# Fitting a helical minibinder to a methyl-accepting transducer domain

A long helical surface offers a binder little to wrap around. On this target, a methyl-accepting transducer domain-containing protein from a Piscirickettsiaceae bacterium, hydrophobic side chains lie among polar and charged ones. The chemical problem is to cover the former without depriving the latter of water or a bonding partner.

Every structure and every effect on binding described here comes from computation, and none from experiment.

Target sequence: MFFKKETDPIIAKLENEVERLNQENRVLNEKLGVQSRLVVDGASNLDDVADGILLSKGIFENMLPFSNFIGEVQASMLDVSESLQKEKYKMVRAAEVSTVSQQSMTDIAHALTGIAEDTVSASTTVDGLSKRADEIGGIIGLIKNISNQTNLLALNAAI

Starting binder: GFKKGVKQIGKAMIEAIESNIKFLARIISLLEELIELLEDDDDDDDEEDIEKLKKALKSLKAQLAKAKSLLKSIKAAV

The two are predicted to dock like this:
Amino acid sequence: MFFKKETDPIIAKLENEVERLNQENRVLNEKLGVQSRLVVDGASNLDDVADGILLSKGIFENMLPFSNFIGEVQASMLDVSESLQKEKYKMVRAAEVSTVSQQSMTDIAHALTGIAEDTVSASTTVDGLSKRADEIGGIIGLIKNISNQTNLLALNAAI
Amino acid sequence: GFKKGVKQIGKAMIEAIESNIKFLARIISLLEELIELLEDDDDDDDEEDIEKLKKALKSLKAQLAKAKSLLKSIKAAV
């Protein structure tokens, strides 16, 4: 019973952490959607847009590293899930050695199947974040166009 | 307004990274415990599979360090 006793708490903790990540990524996805709509709605005010240009540059420069980081996490979670599934199958084949060890590995495999499913859900949230980053990029382009128009208007007024 | 909306997007990115830091740290700790239990089980023929878990653990630790660096960069921008 040593193996099952010690691995059962680990599986439960893994399940909890994946569920918490999924919940927070869902909340983030909703929040980014709301914030993207607020940014679009606010773009009609040239003074407000000008105030936001420097802030937008700083945030936009971090979008690619952010997206890359999330993608790396997803790939790592797939690698972990695959490795644990392989351990489960080896445990089933070696069952004659220890029934207790087989049960522990089966319990871990069940928990990590749930984690793998939640990892797929997290990947969907990451894709949503990437799409919102593209929306921000479009807004940055609009800001640059407005800034160029403002500069042209100021130049013409000086003539 | 636009500036407020852009600032709130930056804050949402910060919250996402802080969440991923917690998740990564937790999974790293759990994987360390699991690897120790698998090594204590005295199964010599599983060494390659345990090594794959160790490689994944090393990758997760690198990702945790990247997450902390990215968090600092985004906080400076907001």

The binder has 78 residues and two helices. Each step makes one or two replacements in the best design so far, called the reference, and is compared with it. Replacements are always in the binder.

## Step 1: Position 2

Tyrosine goes in place of Phe2, in the first helix. The phenylalanine rests against target Val39, Ala43, Val49, Gly52 and Ile139, and its backbone hydrogen-bonds to target Asp48.

The replacement is predicted to strengthen binding and enters the reference. Tyr2 keeps the backbone bond and the contacts with target Val39, Ala43 and Val49, and adds a hydrogen bond to target Ser56. Its hydroxyl probably helps by finding a polar partner while the ring stays packed.

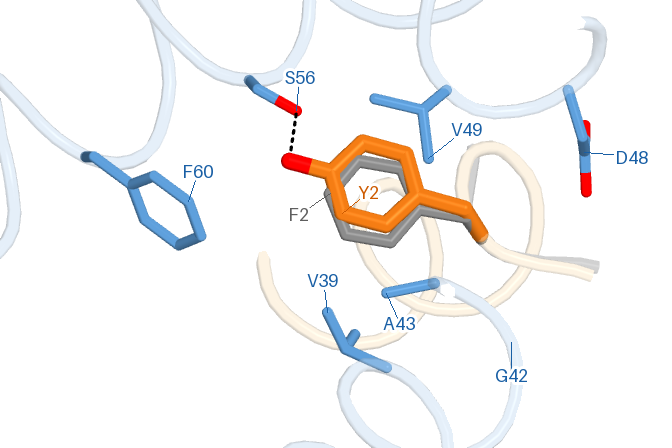
Tyrosine (orange) in place of Phe2 (gray), with target residues in blue, including Val39, Ala43, Val49 and Ser56. The close-ups each come from a single predicted structure, whose polar contacts are dashed; the text follows the consensus of the predictions, so the two can differ.

## Step 2: Position 74

Near the end of the second helix, glutamine goes in place of Ile74, which lies against target Asn62.

Binding is predicted to weaken greatly, so Ile74 stays. Gln74 hydrogen-bonds to target Asn62 and the backbone of target Ile59, but binder Tyr2 loses its bond to target Ser56, and binder Val6 loses target Ile59. The new bonds may not repay the cost of stripping water from an amide and disturbing the neighboring packing.

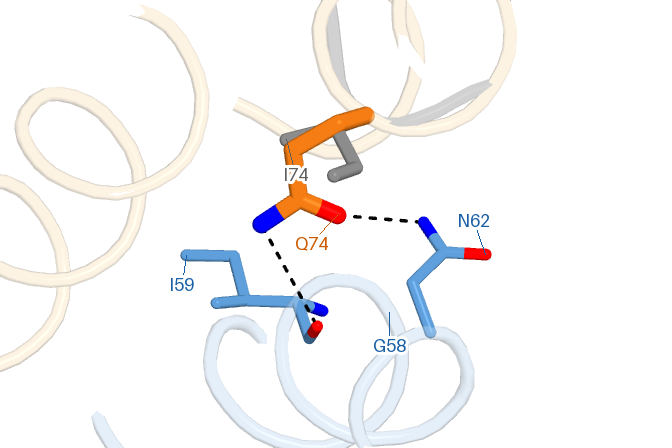
Glutamine in place of Ile74 near target Gly58, Ile59 and Asn62, with the old binder overlaid on the new pose.

## Step 3: Position 31

Glutamine goes in place of Leu31, a first-helix residue in contact with target Leu14.

The calculation strongly disfavors this, and the reference is unchanged. Gln31 only grazes target Val80, and binder Ile27 slips away from target Glu17 and Val18. A polar amide is probably a poor substitute for leucine in this hydrophobic packing.

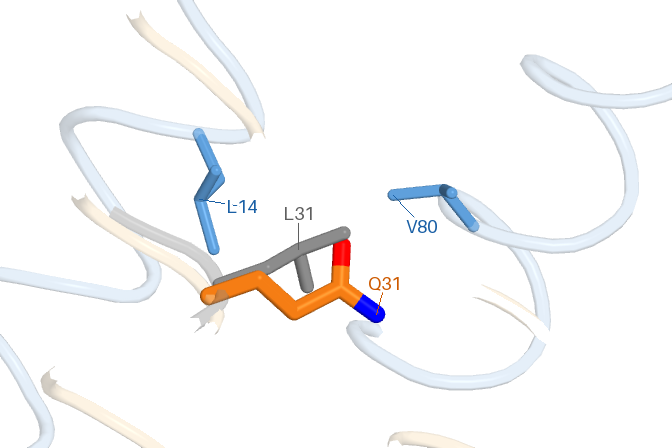
Glutamine in place of Leu31, with target Leu14 and Val80.

## Step 4: Position 19

Valine goes in place of Ser19, which touches target Glu24 from the middle of the first helix.

This design is predicted to bind more tightly and becomes the reference. Val19 still meets target Glu24 and also reaches target Leu28. Exchanging a hydroxyl for nonpolar carbon plausibly suits a position beside a leucine.

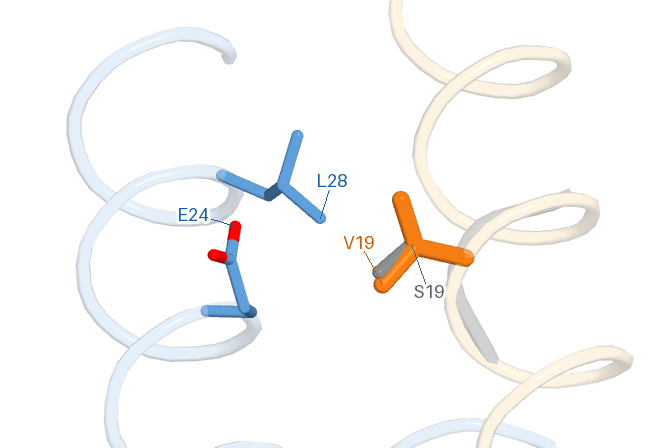
Valine in place of Ser19, with target Glu24 and Leu28.

## Step 5: Positions 12 and 17

Isoleucine goes in place of Ala12, and leucine in place of Ile17. The old residues touch target Leu32 and Phe66, respectively.

The pair is computed to be favorable, and both are carried forward. Ile12 spans target Lys31, Leu32 and Gln35, while Leu17 meets both target Phe66 and Phe69. Broader nonpolar coverage is a likely explanation, though neither replacement can be credited alone.

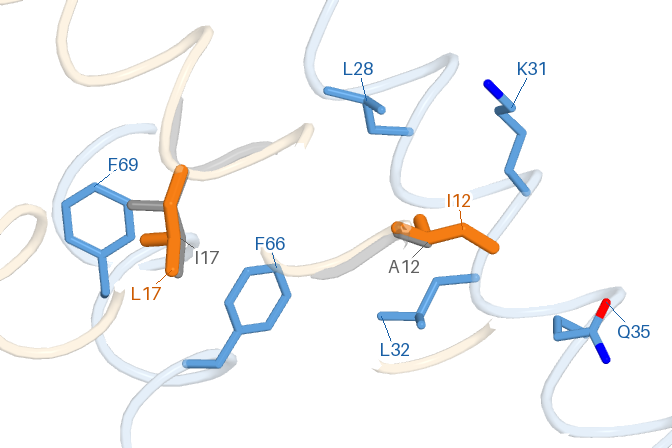
Isoleucine in place of Ala12 and leucine in place of Ile17, with target Lys31, Leu32, Gln35, Phe66 and Phe69.

## Step 6: Positions 5 and 13

Alanine goes in place of Gly5, whose backbone hydrogen-bonds to target Gln35, and leucine in place of Met13, which lies across target Asn62, Met63 and Phe66.

The calculation predicts much weaker binding, and both are discarded. Ala5 touches target Leu38 and Val39 but lacks the backbone bond, and Leu13 retains only target Phe66. Binder Tyr2, Val6 and Ile9 also give up contacts. The added methyl may crowd the helices, leucine may lack methionine's reach, or both.

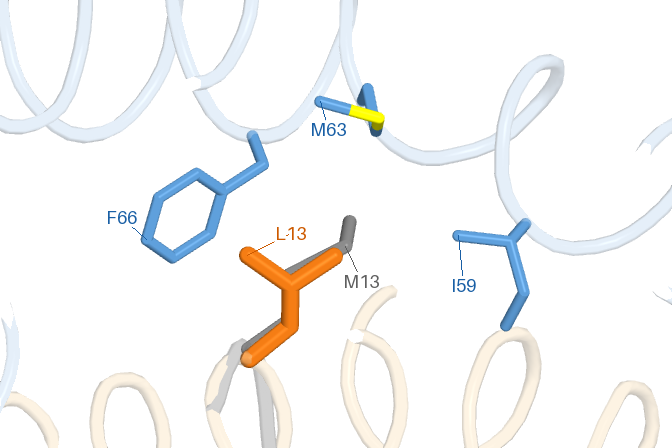
Leucine in place of Met13 near target Ile59, Met63 and Phe66, with the old binder overlaid on the new pose.

## Step 7: Position 33

Leucine goes in place of Glu33, which leans on target Ile10.

Predicted binding is essentially unchanged, so Glu33 remains. Leu33 touches the same isoleucine and nothing more. Glutamate's own methylene groups may already supply what this contact needs.

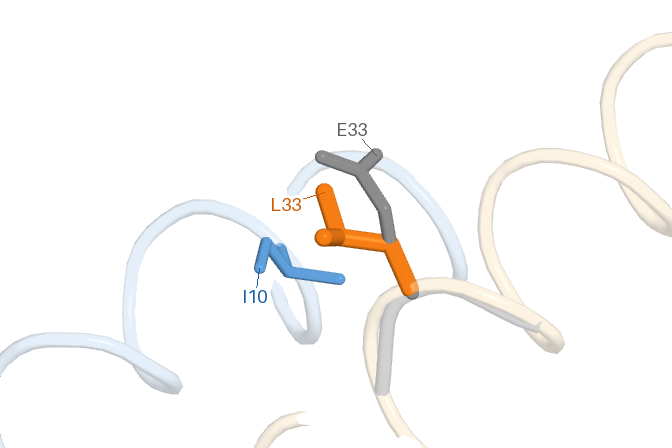
Leucine in place of Glu33, beside target Ile10.

## Step 8: Position 27

Threonine goes in place of Ile27, which nestles among target Leu14, Glu17, Val18 and Met77.

The replacement is predicted to diminish binding and is dropped. Thr27 makes no lasting contact with the target, and the hydrogen bond from binder Asn20 to target Asn25 disappears. Threonine keeps isoleucine's branching but seems too short and polar for this mostly hydrophobic spot.

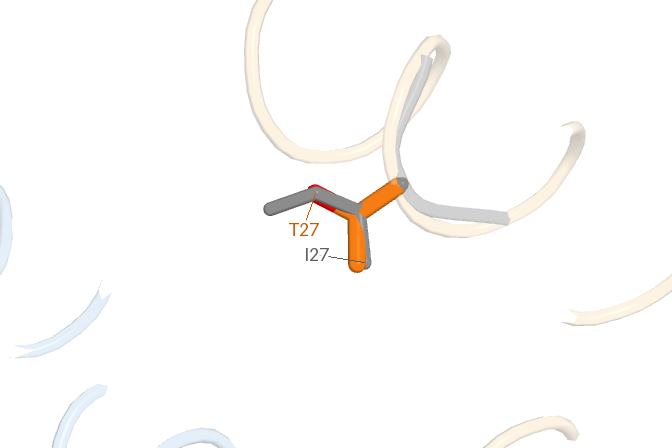
Threonine in place of Ile27, with the old binder overlaid on the new pose and no target residue near enough to draw.

## Step 9: Position 6

Leucine goes in place of Val6, which contacts target Val39, Leu55, Ser56, Ile59 and Phe60.

The calculation has no real preference, and Val6 stays. Leu6 holds target Val39, Leu55 and Ser56 but loses the others, so the site appears to tolerate a different nonpolar shape. Binder Gly5 also loses its backbone bond, suggesting that this loss alone does not explain step 6.

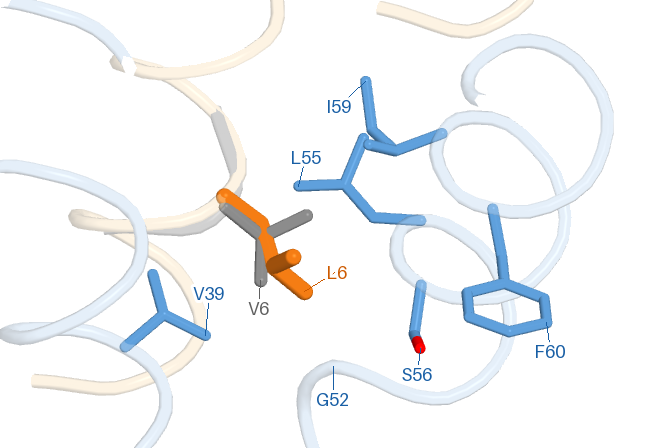
Leucine in place of Val6, with target Val39, Leu55, Ser56, Ile59 and Phe60.

## Step 10: Positions 19 and 74

Alanine goes in place of Val19, which touches target Glu24 and Leu28, and methionine in place of Ile74, next to target Asn62.

Together they leave predicted binding about level, and neither is kept. Ala19 loses target Leu28 while Met74 gains target Ile59, so the effects may cancel. Methionine reaches the same residues as glutamine did, hinting that the trouble in step 2 is polarity more than length.

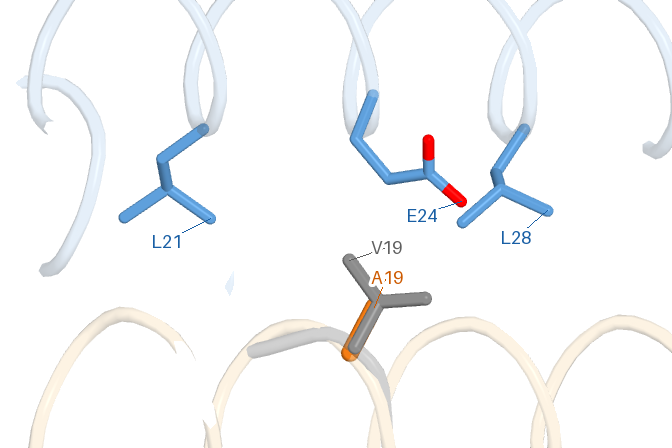
Alanine in place of Val19, with target Leu21, Glu24 and Leu28.

## Step 11: Position 6

Tryptophan goes in place of Val6, in the patch formed by target Val39, Leu55, Ser56, Ile59 and Phe60.

The change is computed to be roughly neutral, and the reference stands. Trp6 keeps those neighbors and adds target Met63, while binder Gly5 again loses its backbone bond. There is apparently room for a large ring, but no net reward.

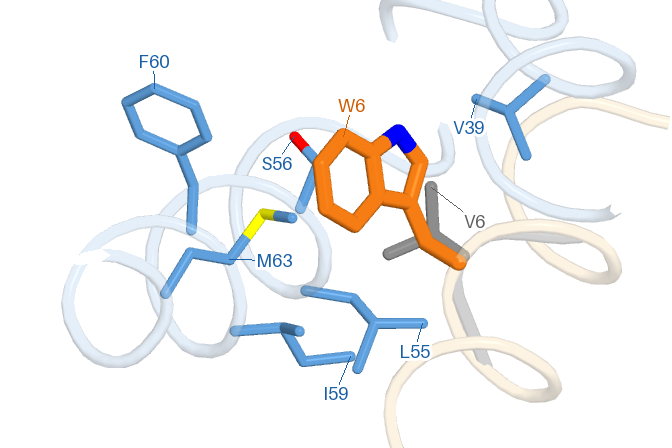
Tryptophan in place of Val6, with target Val39, Leu55, Ile59, Phe60 and Met63.

## Step 12: Positions 9 and 77

Leucine goes in place of Ile9, which touches target Leu32, Gln35, Ser36, Val39 and Phe60. Valine goes in place of Ala77, which sits against target Gly58.

The combination is predicted to boost binding and becomes the reference. Leu9 keeps only target Gln35 and Phe60 but gains target Met63, and Val77 adds target Ile59. A better fit to this hydrophobic stretch may be responsible, but the two contributions cannot be separated.

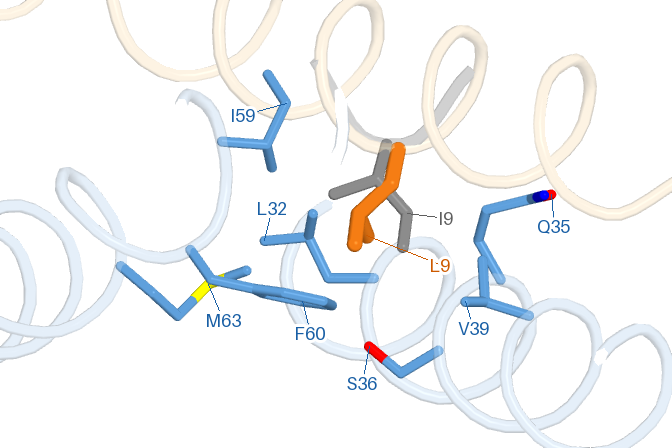
Leucine in place of Ile9, with target Leu32, Gln35, Val39, Phe60 and Met63.

## Step 13: Position 23

Arginine goes in place of Phe23, whose ring lies over target Glu17, Arg20, Leu21 and Glu24.

No appreciable change in binding is predicted, so Phe23 is retained. Arg23 forms salt bridges with both target glutamates but also sits close to target Arg20. That repulsion, plus the cost of desolvating charges, may offset the attraction.

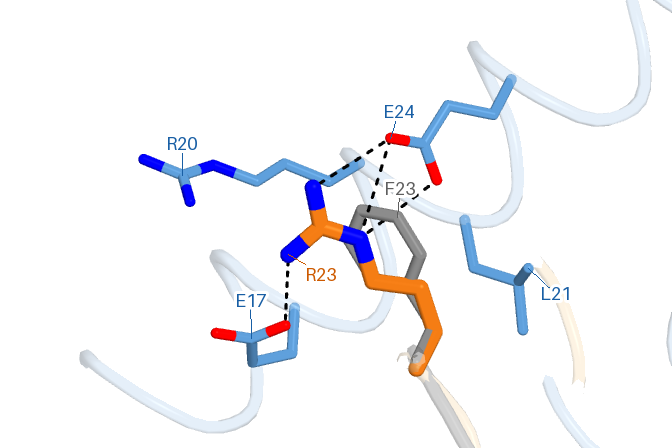
Arginine in place of Phe23, with target Glu17, Arg20, Leu21 and Glu24.

## Step 14: Positions 15 and 38

Glutamine goes in place of Glu15, which touches target Leu28 and forms a salt bridge with target Lys31. Tyrosine goes in place of Leu38, next to target Glu87.

The calculation rates the pair about even with the reference, which stays. Gln15 keeps the leucine contact without the salt bridge, while Tyr38 hydrogen-bonds to target Glu87 and reaches target Thr7. These polar interactions may balance, or both may matter little.

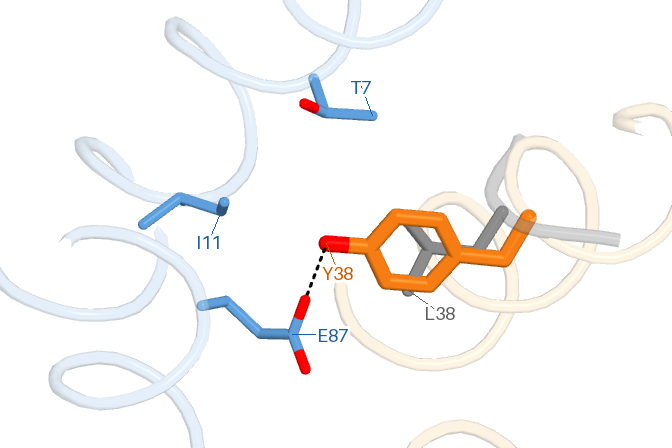
Tyrosine in place of Leu38, with target Thr7, Ile11 and Glu87.

## Step 15: Positions 6 and 37

Leucine goes in place of Val6, now touching target Val39, Leu55, Ser56 and Ile59, and valine in place of Leu37, which touches target Thr7 and Ile10.

Predicted binding hardly moves, and neither is adopted. Leu6 gives up target Ile59, and Val37 gives up target Ile10. Other binder residues also cover those isoleucines, which may cushion the losses.

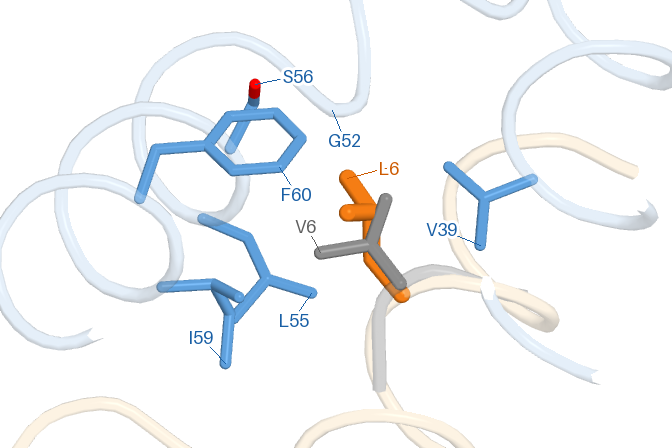
Leucine in place of Val6, with target Val39, Leu55, Ser56 and Ile59.

## Step 16: Position 56

In the second helix, leucine goes in place of Ala56, which just brushes target Val80.

This is neither favored nor disfavored by the calculation, so Ala56 remains. Leu56 meets target Asp79 and Val80, but binder Leu53 loses target Ser83, and binder Gln63 loses its bond to the backbone of target Glu72. The extra bulk seems to trade one contact for another.

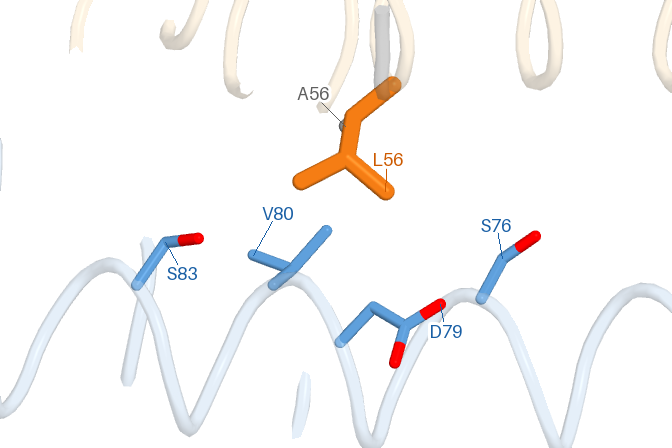
Leucine in place of Ala56, with target Ser76, Asp79, Val80 and Ser83.

## Step 17: Positions 53 and 66

Phenylalanine goes in place of Leu53, beside target Ser83, and glycine in place of Lys66, which forms a salt bridge with target Glu72.

The design is predicted to bind about as tightly as the reference and is set aside. Phe53 extends to target Leu84 and Glu87, while Gly66 has no consistent target contact. The added packing might compensate for the missing salt bridge and glycine's poor helix propensity.

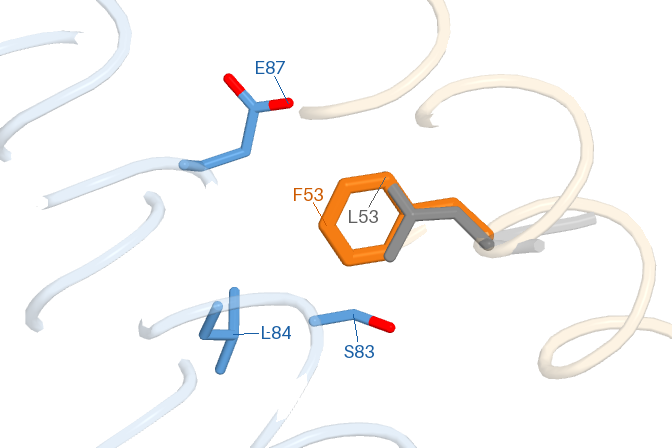
Phenylalanine in place of Leu53, with target Ser83, Leu84 and Glu87.

## Step 18: Positions 6 and 17

Isoleucine goes in place of both Val6 and Leu17. The valine contacts target Val39, Leu55, Ser56 and Ile59, and the leucine contacts target Phe66 and Phe69.

The computed effect is negligible, and the reference holds. Ile6 adds target Phe60, while Ile17 loses target Phe69 and binder Leu70 picks up target Phe66. Hydrophobic contact appears simply to be redistributed.

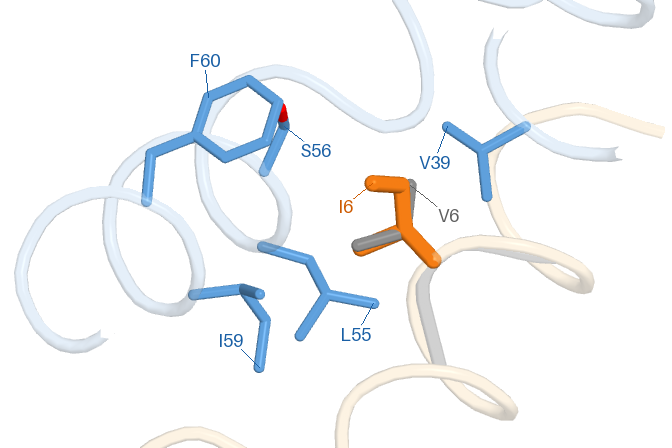
Isoleucine in place of Val6, with target Val39, Leu55, Ile59 and Phe60.

## Step 19: Positions 16 and 60

Valine goes in place of Ala16, which touches target Leu28 and Phe66. Isoleucine goes in place of Leu60, which skims target Ser76, Met77 and Val80.

Binding is predicted to stay much the same, and neither is carried forward. Val16 has the same partners as alanine. Ile60 settles against target Ser76 and Met77, while binder Met13 loses target Asn62, so the fit probably improves little overall.

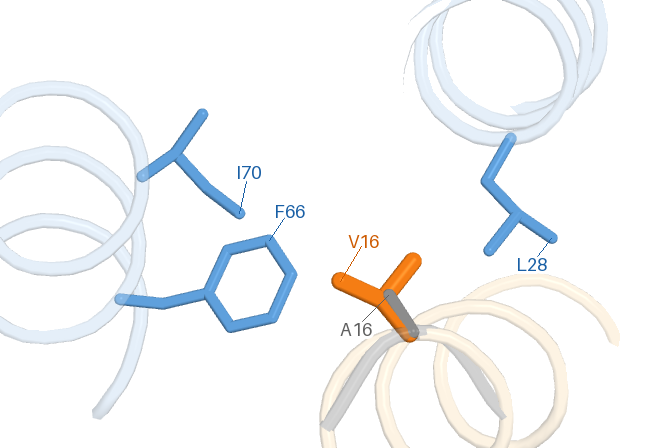
Valine in place of Ala16, with target Leu28, Phe66 and Ile70.

## The final design

The best design is the reference from step 12, which carries Tyr2, Leu9, Ile12, Leu17, Val19 and Val77. It is predicted to bind much more tightly than the starting binder, and its interface is modelled with confidence.

Final binder: GYKKGVKQLGKIMIEALEVNIKFLARIISLLEELIELLEDDDDDDDEEDIEKLKKALKSLKAQLAKAKSLLKSIKAVV

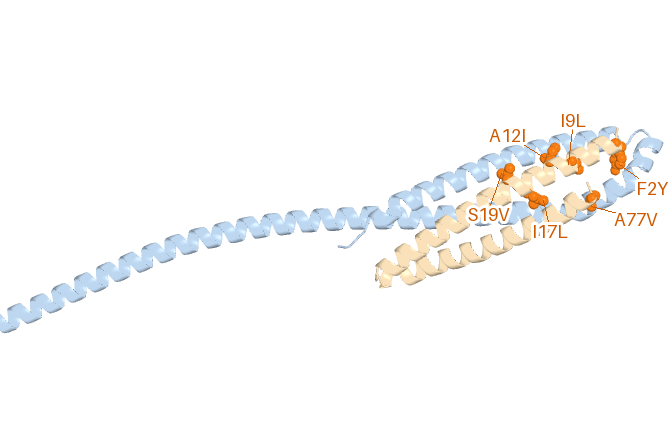
The final complex, with the target in pale blue, the binder in pale orange and side chains that differ from the start as orange spheres.

## What this target wants from a binder

The predictions favor a long, mostly nonpolar face on the binder's first helix. At one end, they prefer tyrosine at position 2, packed near target Val39 and hydrogen-bonded to target Ser56. At the other, they favor hydrophobic Ile27 and Leu31 in the region of target Leu14. In between, valine is preferred to serine at position 19, beside target Leu28.

Binder Ile12 with Leu17, and Leu9 with Val77, are favored as pairs, covering target Leu32, Ile59, Phe60, Met63, Phe66 and Phe69. Binder position 6 accepts every hydrophobic side chain tried. Extra bulk at 56, leucine at 33 and new salt bridges at 23 bring no predicted gain.

The calculations argue against polar side chains at binder positions 27, 31 and 74, even when they form hydrogen bonds, as Gln74 does. They also argue against combining Ala5 with Leu13, so Gly5 and Met13 are the safer choice.